Designing a minibinder for the copper chaperone PCu(A)C

The target is the copper chaperone PCu(A)C from Sphingomonas.

Target sequence: MTMRCGIWCRLSALAAAALLAGCDGGSGQPRAEGAWVRLPAVAGRPAAAYVTLRGGREAVKLKTMQVPAARRVELHRSMSDGGMMSMTPIDRIDVPAGGTVSLEPGGMHAMLFDLDPALKAGGTTRMTLMFDRAPAIELEATLVAPGGAKPE

Starting minibinder sequence: MYFMELYDLREKKVEDFALLERPPEDAFEAAAVEFFFLAFPEYLGKPFFIREIKDPEDLKEKGRKVVKAYEFRDPSDPEDRYIVFVFEE

This is the structural model for those sequences.
């Protein structure tokens, strides 16, 4: 006959928390984070762009990256075979369901040709990621100086 | 801090340079490869021989500490060679 009031109060709090937790994970769509652009040291050279892709419920393919400040964007991958190295264009990046794929220095990246020379380190530029079967993602990419590291 | 210079052995000139924040030891080659192909987008899709130069400190002027050097060689033209130097500042 002693615990009647406390049980009700705790149950109500738990129900409210459960409702808040249910709002975020419903999309099941890919996500992107940590976009950045390393500016070229020599005018007229391409810039390099990087981003981390997080898979949703289903596997998707990144087909196109658009950067309005660049005239042309190409996805590339380093290839190594028998002491030979090449950097080869690719037409898609596979993003597994629930997986993580990073474009990063030394791996896959985007080359940005004819980047607007008015862009400066410390600023940002718009990046749009277009998938075969998911909504496009638009995000800001942080501009870093030539040789700069991935920003936090 | 490190920085990289791309030297063209045929033309005897520096073609490009970049700053490089301190990578793990095993990442210098990957950084040099990326730097080389970003400097020469006309070489995209073309394979190059790459080798590490074992004693790089004697390849550049005194007063700079060369910590790594990588030779890039066109397999179809032995005179078409480049060195990426990695200096510590």
């Amino acid at each position: 006959m002693t615990m009647r009031c406390g049980i009700w109060c705790r149950l109500s709090a738990l129900a409210a928390a459960a409702l808040l937790a249910g709002c975020d994970g419903g999309s099941g769509q890919p996500r992107a984070e940590g976009a950045w652009v390393r500016l070229p040291a020599v005018a007229g050279r391409p810039a390099a762009a990087y981003v981390t892709l997080r898979g949703g419920r289903e596997a998707v393919k990144l087909k196109t990256m658009q950067v309005p400040a660049a005239r042309r964007v190409e996805l590339h991958r380093s290839m190594s075979d028998g002491g030979m190295m090449s950097m080869t264009p690719i037409d898609r990046i596979d993003v597994p369901a629930g997986g993580t794929v990073s474009l990063e220095p030394g791996g896959m990246h985007a080359m940005l040709f004819d980047l607007d020379p008015a862009l400066k380190a410390g600023g940002t530029t718009r990046m749009t990621l277009m998938f075969d079967r998911a909504p496009a993602i638009e995000l800001e990419a942080t501009l870093v100086a030539p040789g700069g590291a991935k920003p936090e | 801090m490190y920085f990289m210079e791309l030297y063209d052995l045929r033309e005897k000139k520096v073609e490009d340079f970049a700053l490089l924040e301190r990578p793990p030891e095993d990442a210098f080659e990957a950084a040099a490869v990326e730097f080389f192909f970003l400097a020469f987008p006309e070489y995209l899709g073309k394979p190059f021989f790459i080798r590490e130069i074992k004693d790089p400190e004697d390849l550049k002027e005194k007063g700079r500490k060369v910590v790594k050097a990588y030779e890039f060689r066109d397999p179809s033209d032995p005179e078409d060679r480049y060195i990426v130097f990695v200096f510590e500042e």

All structures and binding outcomes here come from a computer model's assessment of predicted interfaces, not from measurement.

What happens when L44→Q puts a polar amide in a loop of the binder? The design is predicted to bind worse, so the starting sequence remains the incumbent, the best so far. L44 rests against the target's H76, M87 and M111. Glutamine keeps those neighbours and adds a hydrogen bond to H76, while the binder's E21 loses touch with target A149. The new bond probably does not repay the cost of burying a polar group beside methionines.

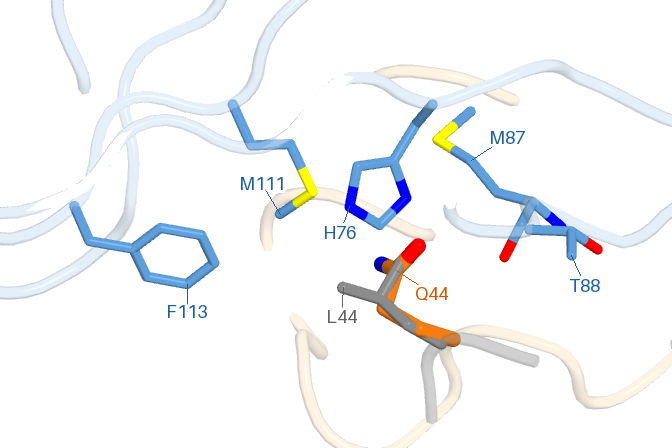
L44→Q, with the old side chain in gray, the new one in orange, and target residues including H76, M87 and M111 in blue. These views use one predicted model apiece and draw its polar contacts as dashes; the text goes by what most predictions agree on, which may be fewer bonds.

How does L38→F, in the binder's first helix, fare? It is predicted to improve binding and becomes the incumbent. Leucine touches the target's A48 and M111, whereas phenylalanine also reaches P46, A47, M87 and H109. The binder's E34 picks up H109 too. The broad ring seems to fill a largely nonpolar space that leucine only partly occupies.

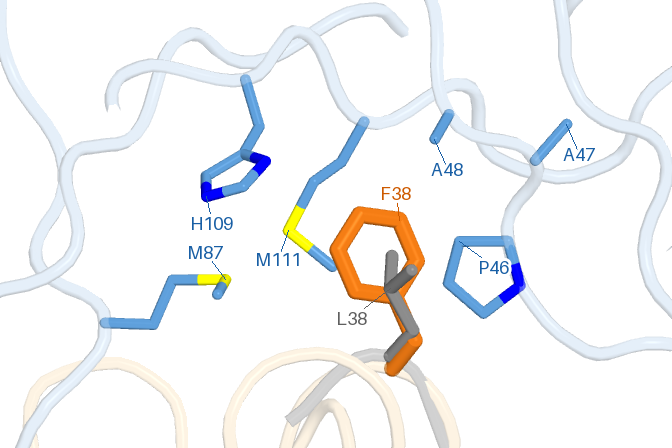
L38→F among target residues P46, A47, A48, M87, H109 and M111.

What about F38→L/F49→P/Y70→W, spanning that helix and the third and fourth strands? Together they are predicted to impair binding, and none is kept. Position 38 retreats to the target's A48 and M111, P49 still meets M84, and position 70 has no lasting target contact either way. The binder's P41 and P75 also let go of target F113 and M84, respectively. The previous round points to the loss of the ring at 38, though proline may also strain its strand.

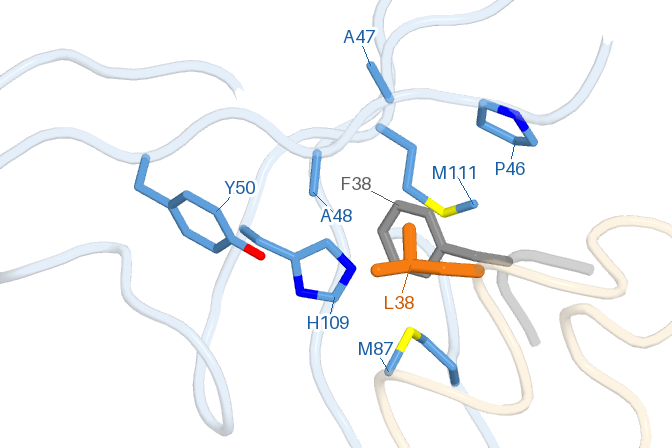
F38→L, shown with target residues including P46, A48, M87 and M111.

Suppose the changes are L20→S/F37→M/F48→L, in a loop, the first helix and the third strand: what follows? Predicted binding diminishes sharply, and the incumbent stays. Beforehand, L20 grazes the target's G147, F37 lies across M85, S86 and M87, and F48 shares a backbone hydrogen bond with M85. The variant cannot be placed reliably on the target, so its contacts are unknown and no single change can be blamed.

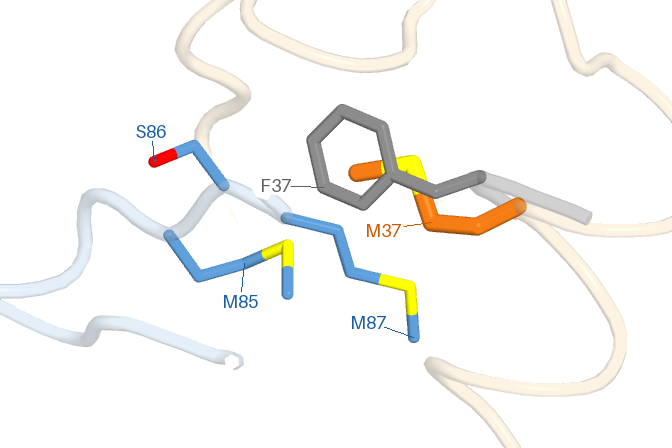
F37→M beside target residues M85, S86 and M87.

Does shortening a loop side chain with L44→V matter? Predicted binding is essentially unchanged, and leucine is retained. Valine keeps the target's H76, M87 and M111 and adds P89, while the binder's E34 slips away from target H109. A smaller hydrocarbon side chain appears to be an adequate match for this patch.

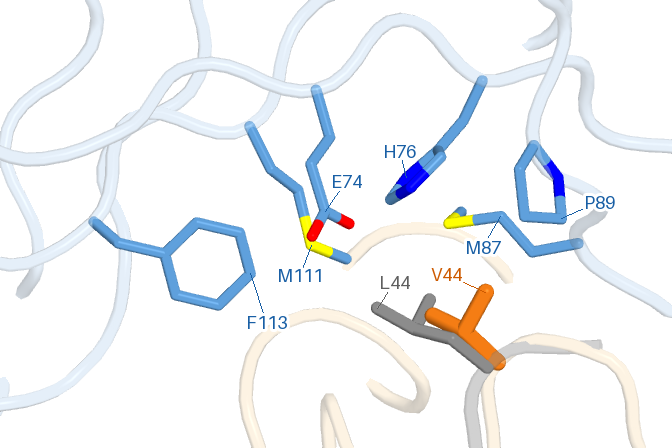
L44→V with nearby target residues including H76, M87, P89 and M111.

What comes of P23→I/E29→K/P47→I, which replaces two loop prolines and reverses a charge on the first helix? The set is predicted to boost binding, and all three changes enter the incumbent. Unlike the proline before it, I23 settles against the target's A149. I47 keeps its predecessor's contact with M84, and position 29 makes no lasting contact with either charge.

Nearby, the binder's A18 now meets target P146, and its E21 forms a backbone hydrogen bond with A149, although E34 gives up target H109 and a hydrogen bond to the G106 backbone. A closer hold on the target's C-terminal loop plausibly explains the gain, but the round does not separate the three changes.

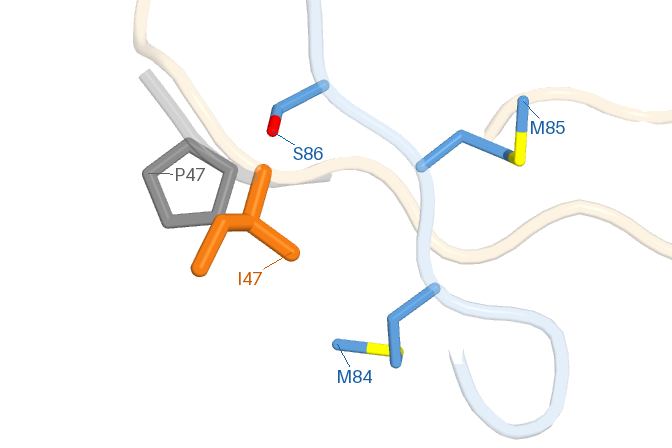
P47→I next to target residues M84, M85 and S86.

Where does L19→Q/L20→T/G45→W, in the second strand and two loops, lead? This design is predicted to bind far worse and is dropped. In the incumbent, both leucines only brush the target's G147, while the G45 backbone hydrogen bonds to that of target M87. No trustworthy complex emerges for the variant. Glycine allows backbone shapes that tryptophan resists, so that bond may be disrupted, though the other changes could contribute.

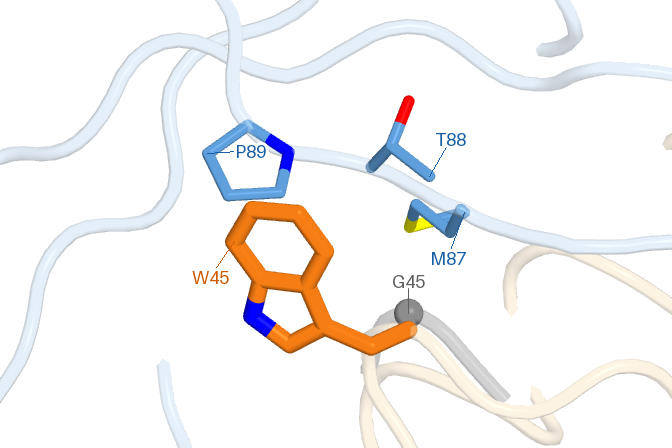
G45→W near target residues M87, T88 and P89.

What does F37→L do by itself in the first helix? It is predicted to impair binding severely, so F37 stays. The phenylalanine covers the target's M85, S86 and M87, and with leucine the model finds no dependable bound arrangement. Since this is the only change, being nonpolar is apparently not enough here. The ring's broad, flat face probably suits this stretch of target strand.

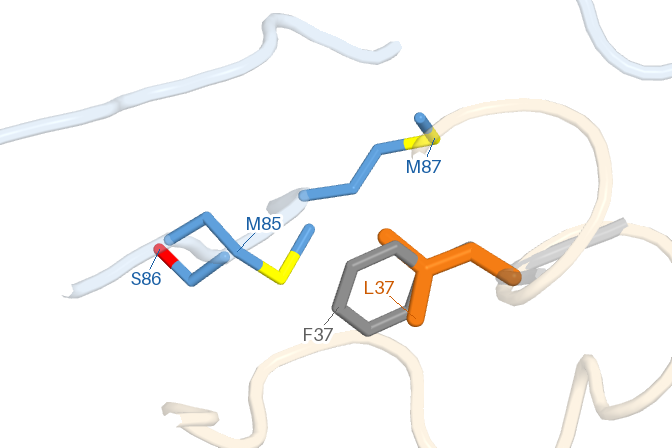
F37→L alongside target residues M85, S86 and M87.

And V33→I, one turn earlier on the same helix? The design is predicted to bind about as well as the incumbent, which keeps valine. Both side chains lean on the target's M85, and the extra carbon finds no new partner.

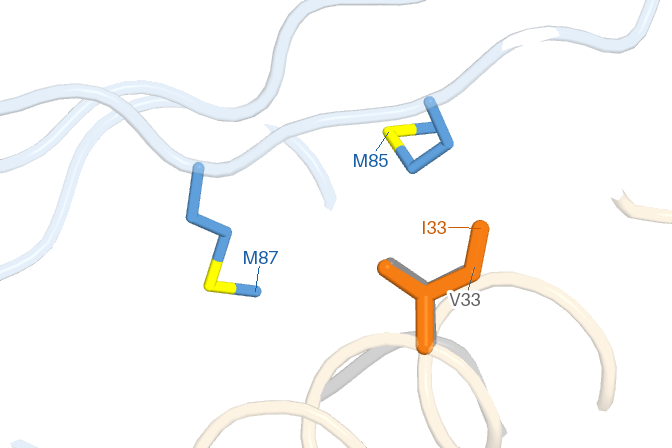
V33→I with target residues M85 and M87.

How does the binder respond to L20→Y/E34→R/A39→G, one change in a loop and two in the first helix? The combination is predicted to diminish binding greatly and is discarded. The incumbent's L20 skims target G147, its E34 forms a salt bridge with target R38 and a hydrogen bond with Y50, and its A39 holds target R45 through packing and a backbone hydrogen bond. The variant's placement is too uncertain to read. Arginine at 34 might repel R38, and glycine might loosen the helix, but neither effect is isolated.

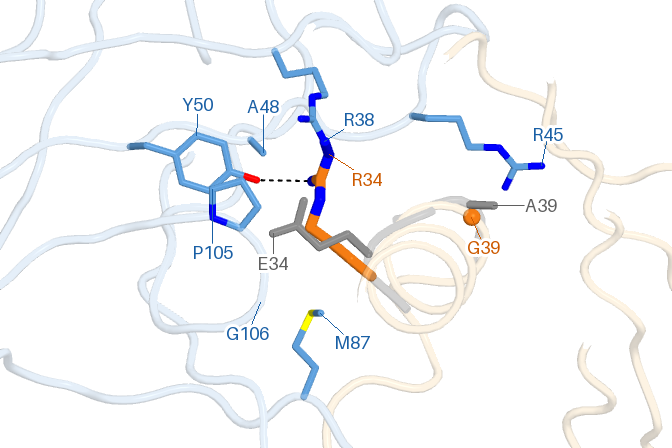
E34→R and A39→G, with target residues including R38, R45 and Y50.

What is the effect of a larger ring in the third strand, F49→W? Predicted binding is much worse, and F49 remains. Phenylalanine touches the target's G83 and M84, but tryptophan keeps only M84. The binder's A18, E21 and I23 also lose their hold on target P146 and A149. The bulkier ring may shift the binder enough to release the target's C-terminal loop.

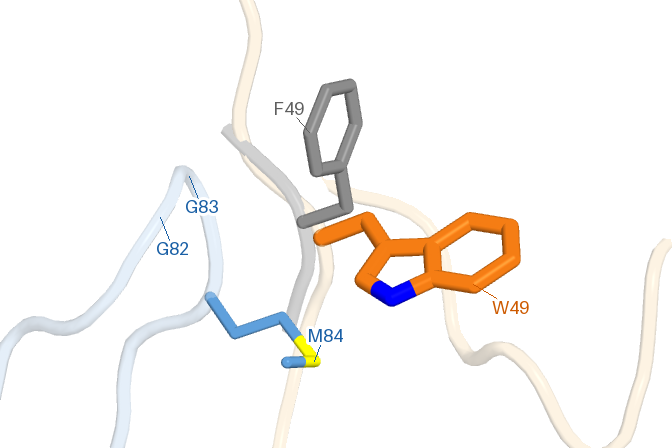
F49→W beside target residues G82, G83 and M84.

Back in the loop after the first helix, does the isomer swap L44→I make a difference? It is predicted to impair binding and is not adopted. Isoleucine retains the target's H76, M87 and M111 and adds P89, while the binder's D16 gains target V42. These contacts do not explain the decline, especially as valine at 44 has the same partners at no evident cost in an earlier incumbent.

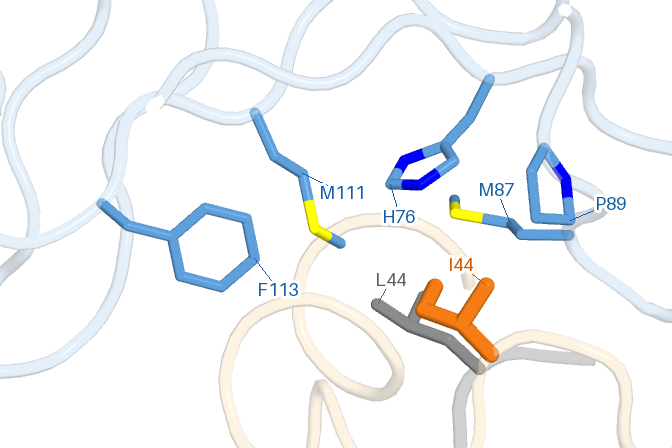
L44→I among target residues H76, M87, P89, M111 and F113.

What if the same position turns aromatic, with L44→F? The design is predicted to bind far worse, leaving the incumbent in place. Of leucine's target partners, phenylalanine keeps H76 but loses M87 and M111. The substitution that helps at position 38 does not transfer, perhaps because a rigid ring cannot nestle against the methionines from here.

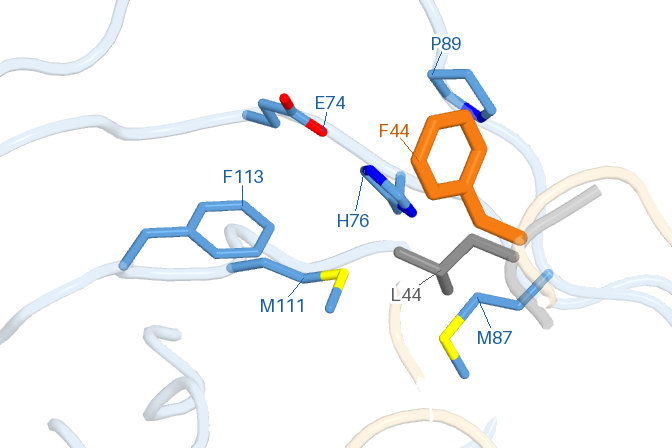
L44→F with target residues including H76, M87 and M111.

How does the still larger L44→W compare with the incumbent? It is predicted to diminish binding steeply and is set aside. Tryptophan touches the target's H76 and M111 and reaches P46 and F113, but gives up M87. Elsewhere, the binder's E15 loses its salt bridge and backbone hydrogen bond to target R45, and its F38 comes off P46. The large ring seems to make room at its neighbours' expense.

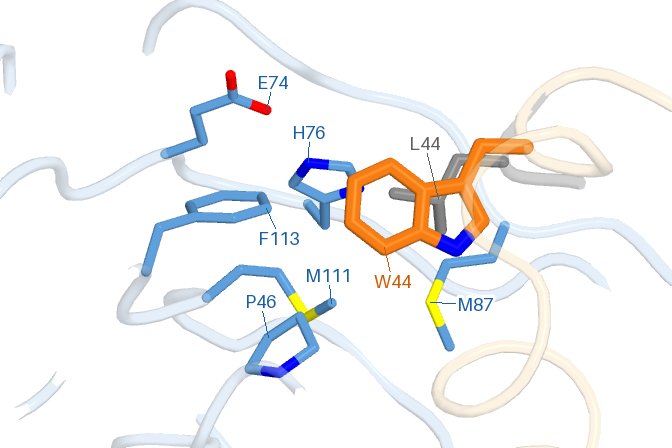
L44→W amid target residues including P46, H76, M111 and F113.

What does a positive charge, L44→K, bring to this loop? It is predicted to impair binding heavily, so leucine stays. Lysine forms a salt bridge with the target's E74 and touches P89, but abandons H76, M87 and M111. The binder's A18, E21 and I23 also detach from the target's C-terminal loop. The charge pair appears to be a poor trade for that packing.

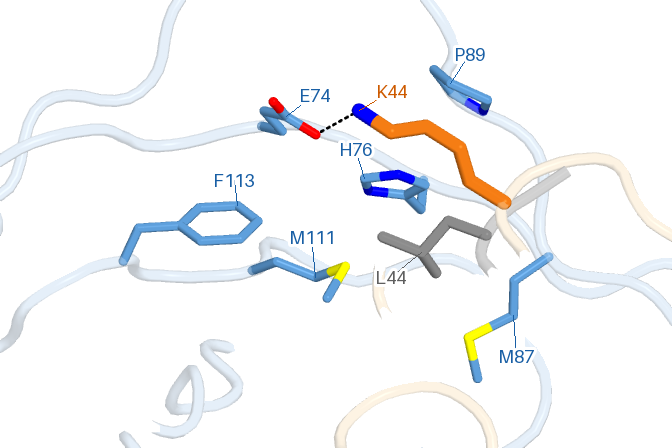
L44→K with target residues including E74, H76, M87 and P89.

What happens when D16→A removes a charge from the second strand? The change is predicted to improve binding and joins the incumbent. Aspartate forms a salt bridge with the target's R45, whereas alanine only brushes A41 and V42. The binder's E15 also loses its salt bridge and backbone hydrogen bond to R45, and A39 stops packing against that arginine. In exchange, the binder's P41 meets R45 and its F35 meets target A41. Exposed salt bridges often contribute little because water competes for the charges, so the rearranged packing may be worth more.

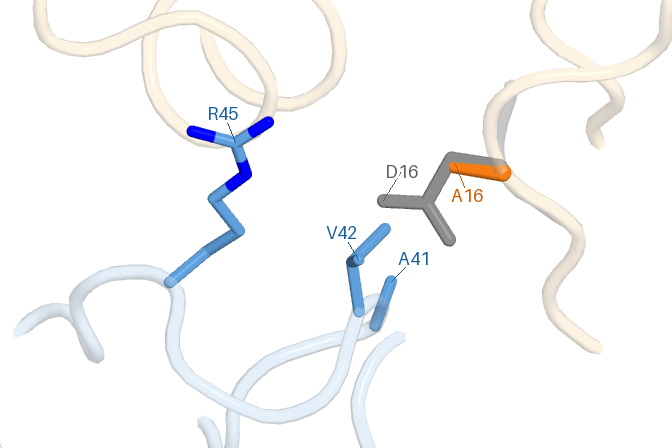
D16→A near target residues A41, V42 and R45.

What results from E34→Y/F37→S/F38→V, all on the first helix? The variant is predicted to bind much worse and is rejected. It removes the acid that pairs with target R38, the ring lying over M85 to M87, and the ring set among A48, M111 and their neighbours. No reliable bound structure shows what replaces them. Earlier rounds suggest that losing either ring is costly, but each change's share here is unknown.

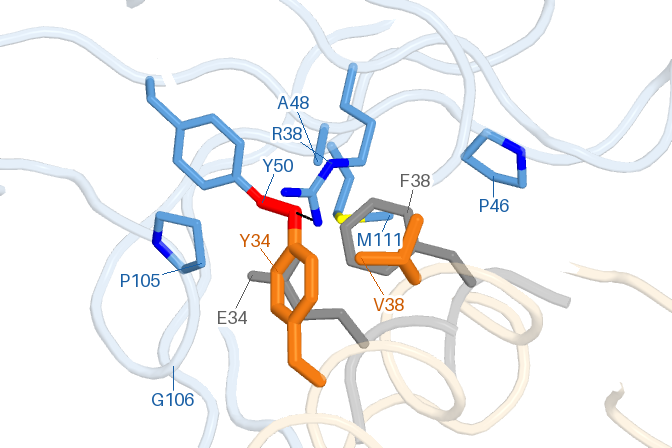
E34→Y and F38→V, with target residues including R38, A48, Y50 and M111.

The best design overall carries D16→A/P23→I/E29→K/L38→F/P47→I and is predicted to bind far better than the starting minibinder.

Final sequence: MYFMELYDLREKKVEAFALLERIPEDAFKAAAVEFFFFAFPEYLGKIFFIREIKDPEDLKEKGRKVVKAYEFRDPSDPEDRYIVFVFEE

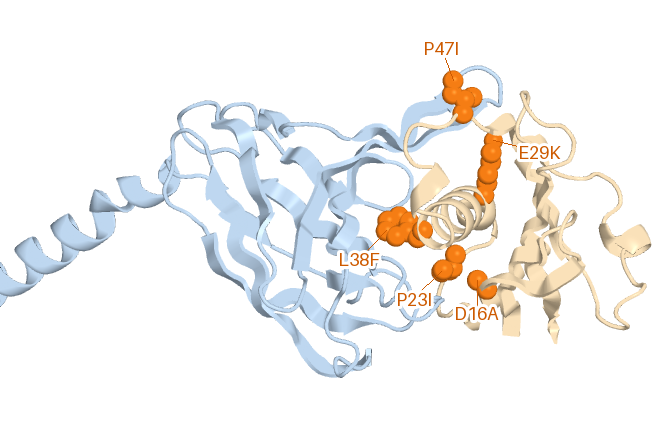
The final complex, with the target in pale blue, the binder in pale orange and the side chains that differ from the start as orange spheres.

For this target, the predictions favor a binder helix with phenylalanine at both 37 and 38, the first over the target's M85 to M87 and the second against P46 to A48, M87, H109 and M111. Leucine falls short at either position. Valine or isoleucine serves at 33, against target M85. The binder's E34 pairs with target R38 and Y50 and looks worth keeping, although it is never changed alone. At 44, the predictions favor leucine and tolerate valine, while isoleucine and glutamine do worse, and phenylalanine, tryptophan and lysine far worse.

Around this core, the favored design joins the backbones of its G45, F48 and I50 to those of the target's M87, M85 and G83, with phenylalanine preferred to tryptophan at 49. Its A18 and residues 21 to 23 hold the target's C-terminal loop, with isoleucine at 23 supported only as part of a group of changes. At 16, a small, neutral alanine is preferred to aspartate. The predictions argue against removing the helix's rings at 37 and 38, crowding positions 44 and 49, or giving up a good nonpolar fit for an extra hydrogen bond or salt bridge.